Fitting a nanobody to an RlpA family protein

This site poses a mixed chemical problem: its aromatic rings need shelter from water, while nearby charges and backbone groups need polar partners. The target is a septal ring lytic transglycosylase of the RlpA family from Paenimyroides ceti. All structures and binding effects here are computed, not measured.

Target sequence: MNLRYNPILLILISFIFIGCKSTQNKSKTSFKSEVFACYYHDKFNGRKTASGAKFSNHKLTAAHKTLAFGTKLRVTNVVNNKSVDVIVNDRGPFSKGLELDLSKKAFMKITDDKKHGRLKVTIEKLN

Starting nanobody: QVQLVESGGSLVQPGGSLRLSCAASGRTSSIDSVGWFRQAPGKEREFVAAIDWSDGSTNYADSAKGRFTLSRDNTKNTVYLQMNSLKPDDTAVYYCAAEELYYYGGGYSRIDYWGQGTQVTVSS

Computed backbone of the complex, before any changes:
């Protein structure tokens, strides 16, 4: 390829480089897109989570199969674009087709219909 | 209500094999999935493998792929974890877990059950 570089072409490459910076910022926050979240049954209130914490459906928490305990997530419902921030303190879900389990409070803050038991969400790591 | 009892944990040499069992009892018809987790001293409980109760499909953590095989015996309500090529890093308490989904409307909510754990120690 016998392409000659000139100052204008180098400037255009610099603008493309700025776009890569935006992509890098996107990868810092994005974890999973268009995955499913469910929520805990109230029977779980007061039981120990896998982290040793006492579970409450009145707190803003989540379960994840692999994310470290203390990980902060922003969970966005793709239908209504509502978000909630939660802290991972438990393991699971491991049933097929589920990525995240939310406390009921967290789920109900973002649901588009209170009768739904699962939501299609995008998950971003905040820390 | 579901109860889970793990067994088969032992001391083995590096390169050895073990088979862990998880016997489920009680209201087992409501189980959607069974999985194995493990916890080494001072570490967080980590995922090892899970099996879907409806179609038998499995998924494995990267640390388990190619070495561990998860299987189910429906006649005994028992799940097995066959562990081959064991390494010192596999030393942990292994927990069986079952997941139950309560279906309503267009979705569900989750409840899970955990066993008491079985110790696996890999050392020379």
């Amino acid at each position: 390829m016998n392409l000659r570089y000139n100052p204008i072409l180098l400037i255009l490459i610099s603008f493309i480089f700025i776009g890569c910076k935006s992509t890098q910022n996107k990868s810092k926050t994005s974890f999973k897109s268009e995955v499913f979240a469910c929520y805990y049954h109230d029977k779980f209130n007061g039981r120990k989570t896998a982290s040793g914490a006492k579970f409450s459906n009145h707190k803003l928490t989540a379960a994840h199969k692999t994310l470290a305990f203390g990980t902060k997530l922003r969970v966005t419902n793709v239908v209504n674009n509502k978000s909630v921030d939660v802290i991972v303190n438990d393991r699971g879900p491991f049933s097929k087709g589920l990525e995240l389990d939310l406390s009921k409070k967290a789920f109900m803050k973002i649901t588009d219909d209170k009768k739904h038991g699962r939501l299609k969400v995008t998950i971003e790591k905040l820390n | 209500q579901v109860q889970l009892v793990e067994s088969g944990g032992s001391l083995v040499q590096p390169g050895g094999s073990l088979r862990l069992s998880c016997a489920a009892s009680g209201r087992t018809s409501s189980i959607d999935s069974v999985g194995w987790f493990r916890q080494a001293p001072g570490k967080e409980r980590e995922f090892v493998a899970a099996i879907d109760w409806s179609d038998g499909s499995t998924n494995y953590a990267d640390s388990a792929k190619g070495r561990f095989t998860l299987s189910r015996d429906n006649t005994k309500n028992t799940v097995y974890l066959q562990m081959n090529s064991l390494k010192p890093d596999d030393t942990a308490v292994y927990y069986c877990a079952a997941e139950e989904l309560y279906y309503y409307g267009g979705g569900y909510s989750r409840i899970d059950y955990w066993g008491q754990g079985t110790q696996v120690t890999v050392s020379s």

Numbering is sequential along each chain, not by an antibody scheme. Residues belong to the binder unless marked as the target's. Each design is built on and compared with the best design so far, initially the starting nanobody.

Ser33 in CDR1 touches target Phe94 and hydrogen-bonds to target Ser95. Arg110 in CDR3 pairs backbones with target Tyr39 and His41 and forms a salt bridge with target Asp101. Are Ser33 to Thr and Arg110 to Phe predicted to make a better, worse or equivalent binder?

Result: Far worse, with no reliable binding pose. Phenylalanine cannot keep the salt bridge, and threonine may crowd its neighbors; either could be responsible.

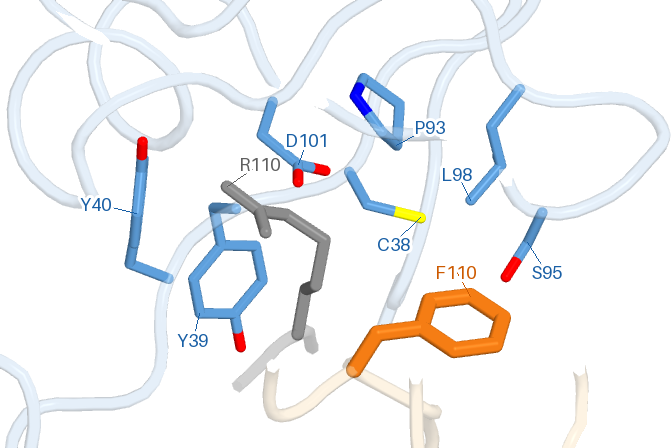
Arg110 to Phe near target Tyr39, Tyr40 and Asp101, with the old side chain gray, the new one orange and target residues blue. Only one of the repeated predictions is pictured each time, with dashes for its possible hydrogen bonds; some don't hold up in repeat predictions, and the text doesn't count them.

Val34 grazes target Phe94, Tyr108 rests on target Cys38, Leu98 and Arg118, and Asp112 touches target Phe44 near target Asp90. Where do Val34 to Met, Tyr108 to Phe and Asp112 to Thr belong: stronger, weaker or no change?

Result: Stronger predicted binding, and all three mutations are kept. Met34 and Phe108 retain the old contacts, Thr112 only brushes target Phe44, and framework Trp114 now meets target Ala50. Removing a negative charge beside target Asp90 plausibly helps, though that mutation is not isolated.

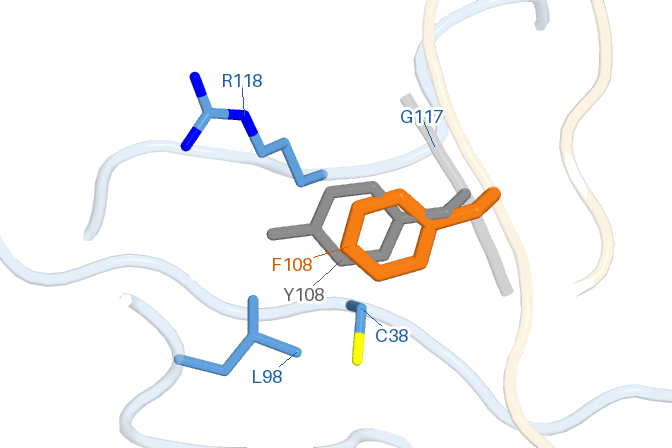
Tyr108 to Phe beside target Cys38, Leu98 and Arg118.

Asp52 in CDR2 lies against target Lys96, and Tyr113 in CDR3 skims target Arg47. Do Asp52 to Leu and Tyr113 to Phe reduce affinity?

Result: Yes, predicted affinity decreases. Leu52 contacts target Ser95 and Lys96, and Phe113 settles against target Arg47. Greasy side chains may be poor partners for these positive charges.

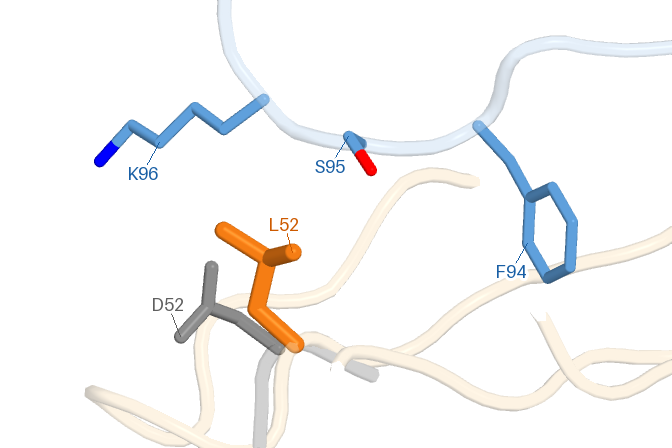
Asp52 to Leu beside target Ser95 and Lys96.

Ser33 hydrogen-bonds to target Ser95 beside target Phe94, while Tyr113 hardly reaches target Arg47. Would Ser33 to Leu and Tyr113 to Glu strengthen the grip?

Result: No, the modelled grip is far weaker, and no dependable pose emerges. Leucine adds bulk and lacks serine's hydroxyl, but this design cannot separate the two mutations.

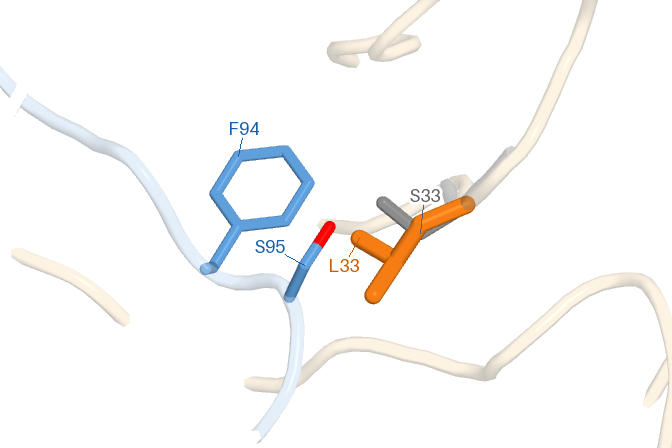
Ser33 to Leu near target Phe94 and Ser95.

Met34 makes only slight contact with target Phe94, as Tyr113 does with target Arg47. Will Met34 to Val and Tyr113 to Glu let the binder engage more strongly?

Result: Yes, more strongly in the prediction, and both carry forward. The restored Val34 still grazes target Phe94, while Glu113 forms a salt bridge with target Arg47, the likely gain. This points to Leu33 as the previous design's problem.

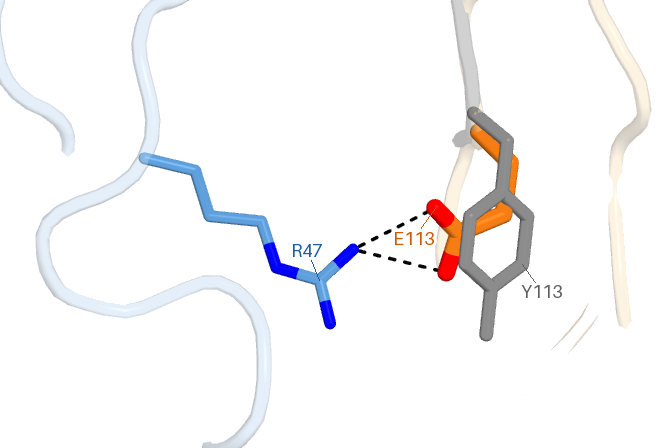
Tyr113 to Glu beside target Arg47.

Ser33 bonds to target Ser95, Arg110 pairs with target Asp101, and Ile111 leans on target Lys43 and Phe44. How do Ser33 to Lys, Arg110 to Glu and Ile111 to Val compare: better, worse or equivalent?

Result: A far worse predicted binder, without a credible pose. Glu110 would face target Asp101 with a like charge, though the longer Lys33 or shorter Val111 may also contribute.

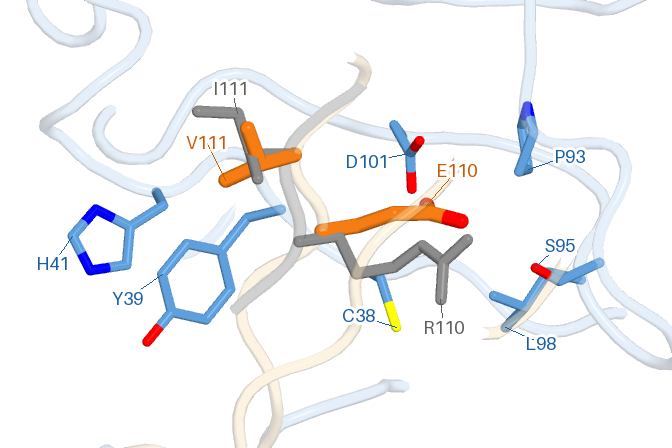
Arg110 to Glu and Ile111 to Val, laid onto the earlier pose, with target Tyr39, His41 and Asp101.

Asp32 hydrogen-bonds to target Ser95, and Tyr102 lies against target His41 and Lys43. Do Asp32 to Asn and Tyr102 to Trp give stronger binding, weaker binding or no change?

Result: Essentially no predicted change, so neither is kept. Asn32 preserves the hydrogen bond, which apparently needs no charge, and Trp102 keeps contact with target His41 while losing target Lys43.

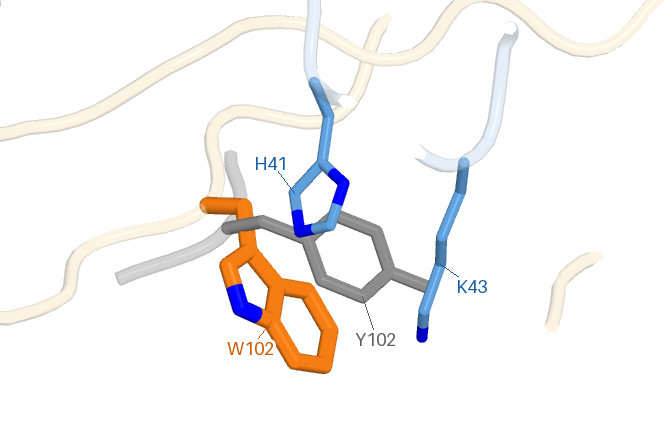
Tyr102 to Trp beside target His41 and Lys43.

Gly35 just reaches target Phe94, while Tyr104 touches and hydrogen-bonds to target Tyr39. Do Gly35 to Lys and Tyr104 to Val lower affinity?

Result: Yes, computed affinity falls sharply, and the pose becomes uncertain. Lysine may not fit beside the ring of target Phe94. Valine also gives up tyrosine's hydrogen bond, so the cause is unresolved.

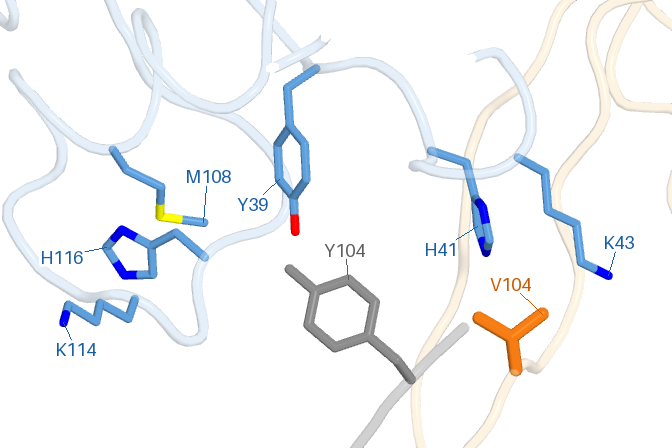
Tyr104 to Val, laid onto the earlier pose, with target Tyr39, His41 and Lys43.

Phe108 rests on target Cys38 and Gly117, and Ser109 on target Tyr39 and His41. Would Phe108 to Tyr and Ser109 to Pro tighten the grip?

Result: No, predicted binding stays roughly where it was, and neither is adopted. Tyr108 makes lighter contact, while Pro109 keeps serine's partners. The hydroxyls at these positions seem to matter little.

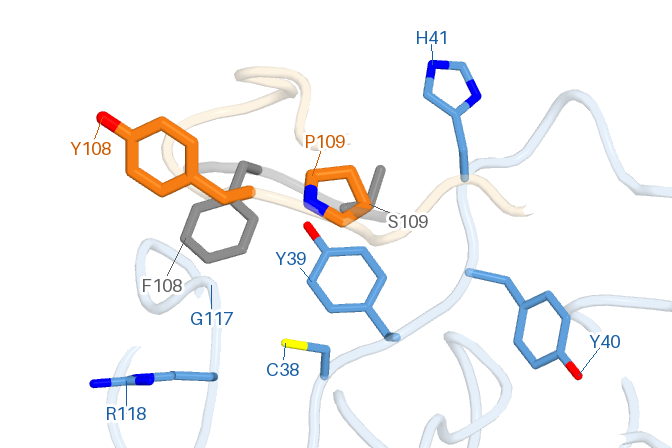
Phe108 to Tyr and Ser109 to Pro near target Cys38, Tyr39, His41 and Gly117.

Gly35 brushes target Phe94, and Ala50 in CDR2 sits against the same ring. Will Gly35 to Asp and Ala50 to Ile make the binder engage more strongly?

Result: No, it is predicted to engage far less strongly, with no trustworthy pose. Small residues probably leave room for the ring, and these mutations bring bulk and a charge into that space.

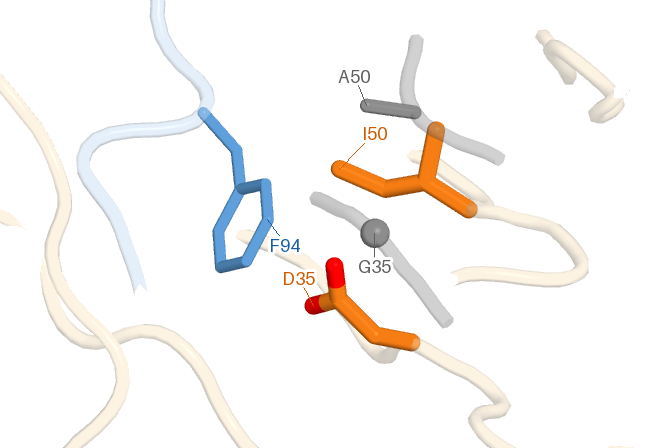
Ala50 to Ile and Gly35 to Asp around target Phe94.

Ser33 bonds to target Ser95. Glu99 in CDR3 touches target Pro93 and Phe94 and hydrogen-bonds to target Ser95 and the backbone of target Phe94 and Ser95. Do Ser33 to Gly and Glu99 to Asn make a better, worse or equivalent binder?

Result: A worse binder, as computed. Gly33 scarcely meets the target loop, and the shorter Asn99 holds only target Phe94. Losing these bonds to target Ser95 probably outweighs a new one from Asp52 to the backbone of target Lys96.

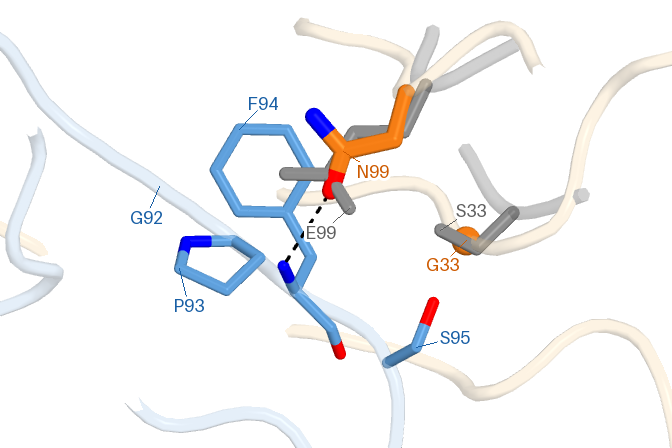
Glu99 to Asn and Ser33 to Gly beside target Pro93, Phe94 and Ser95.

Tyr104 hydrogen-bonds to target Tyr39, and Thr112 lightly touches target Phe44 and Phe94. Where do Tyr104 to Arg and Thr112 to Tyr fall: stronger, weaker or no change?

Result: Stronger predicted binding, and both are kept. Arg104 only skims target Tyr39 and His41, so the old hydrogen bond seems dispensable. Tyr112 nestles among target Tyr40, Phe44, Gly92, Pro93 and Phe94 and hydrogen-bonds to target Asp101. A ring tipped with a hydroxyl suits this mixed pocket and probably explains the gain.

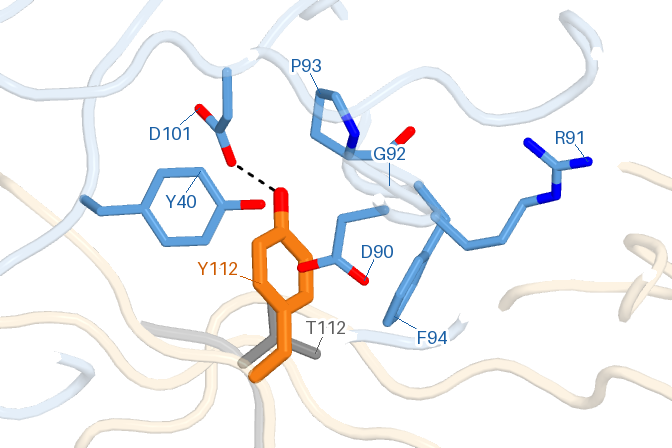
Thr112 to Tyr among target Tyr40, Pro93, Phe94 and Asp101.

Gly35 grazes target Phe94, Tyr102 contacts target His41 and Lys43, and Tyr112 fills the pocket by target Asp101. Do Gly35 to Phe, Tyr102 to Lys and Tyr112 to Ser reduce affinity?

Result: Yes, predicted affinity drops steeply. Phe35 presses on target Phe94, the pose shifts, and Lys102 and Ser112 make no lasting contact. Crowding at position 35 and an emptied pocket may both contribute.

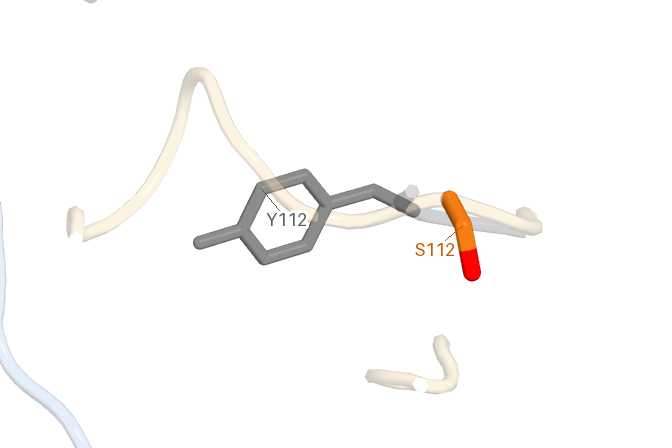
Tyr112 to Ser, with the old binder laid onto the new pose and no target residue close enough to draw.

Ser33 bonds to the backbone of target Ser95, Val34 skims target Phe94, and Asp52 skims target Lys96. Would Ser33 to Lys, Val34 to Ile and Asp52 to Asn strengthen the grip?

Result: No, the computed grip weakens greatly. Lys33 touches target Phe94 and Ser95 without the hydrogen bond, Ile34 and Asn52 lose contact, and Asp55 loses its salt bridge to target Lys96. The long lysine may push the target loop away.

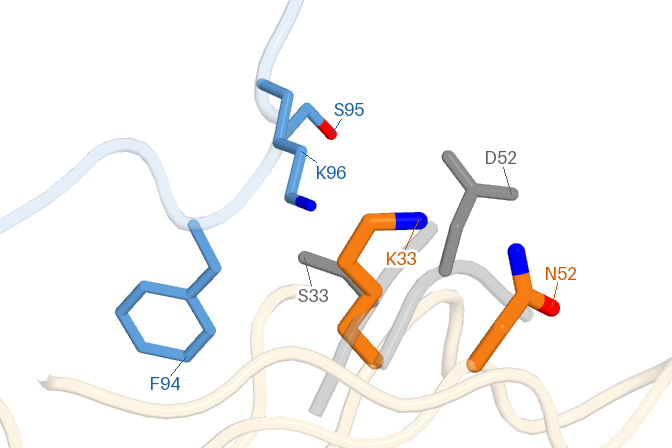
Ser33 to Lys and Asp52 to Asn near target Phe94, Ser95 and Lys96.

Asp55 pairs with target Lys96, Glu99 bonds to target Phe94 and Ser95, and Tyr102 rests on target His41 and Lys43. Will Asp55 to Ile, Glu99 to Pro and Tyr102 to Glu let the binder engage more strongly?

Result: No, far less strongly in the model. Ile55 loses contact and Pro99 merely touches target Phe94. Glu102 gains a salt bridge with target Lys43, apparently too little to replace the lost polar links.

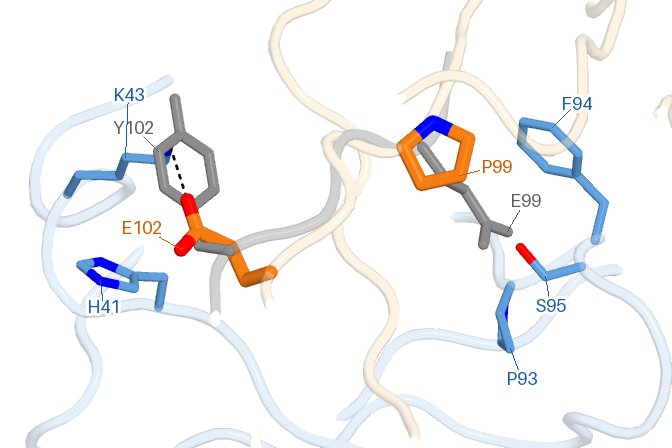
Glu99 to Pro and Tyr102 to Glu near target His41, Lys43, Phe94 and Ser95.

Phe108 now only brushes target Cys38 and Gly117, while Tyr112 occupies its pocket and bonds to target Asp101. Are Phe108 to Leu and Tyr112 to Ser better, worse or equivalent?

Result: A worse predicted binder, with a shifted pose. Leu108 contacts target Cys38 and Leu98, but Ser112 just grazes target Phe44. Serine is probably too short to fill the pocket.

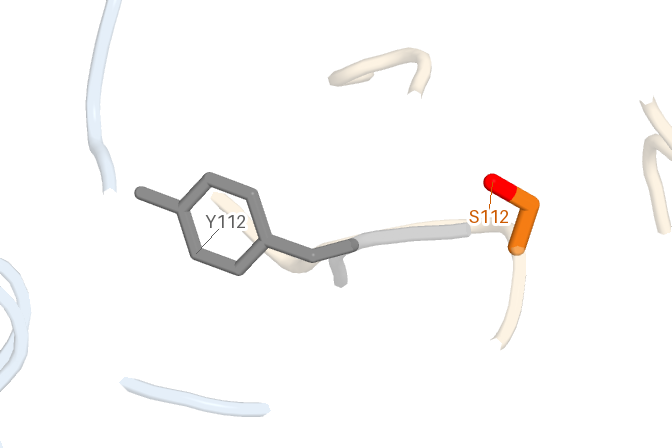
Tyr112 to Ser, with the old binder laid onto the new pose and no target residue within drawing range.

The best design overall carries Tyr104 to Arg, Tyr108 to Phe, Asp112 to Tyr and Tyr113 to Glu. It is predicted to bind far better than the start, with a confidently modelled interface.

Final nanobody: QVQLVESGGSLVQPGGSLRLSCAASGRTSSIDSVGWFRQAPGKEREFVAAIDWSDGSTNYADSAKGRFTLSRDNTKNTVYLQMNSLKPDDTAVYYCAAEELYYRGGGFSRIYEWGQGTQVTVSS

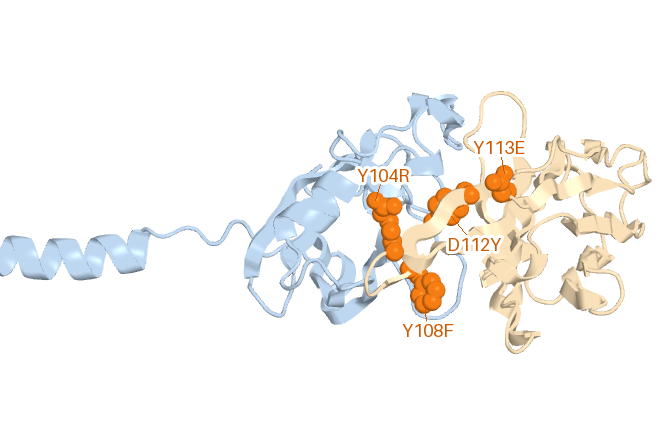
The final complex, with the target pale blue, the binder pale orange and the side chains that differ from the start as orange spheres.

What does this target want? The predictions favor room for target Phe94, left by Gly35 and Ala50 and lined by Phe37 and Ala97, with a small hydroxyl at Ser33 and a long acidic side chain at Glu99 bonding to target Ser95. They favor tyrosine at 112 and opposite charges across the interface: Arg110 with target Asp101, Glu113 with target Arg47, and Asp55 with target Lys96. Framework Glu44 pairs with target Arg91 but is untested. Positions 32, 108 and 109 appear tolerant of modest changes, as does an aromatic swap at 102.

Since every design combines mutations, these individual roles are inferences. The predictions argue against bulk at 33, 35 or 50, negative charge near target Asp90 or Asp101, shrinking Tyr112, and trading polar partners of the target's Phe94 to Lys96 loop for greasy ones.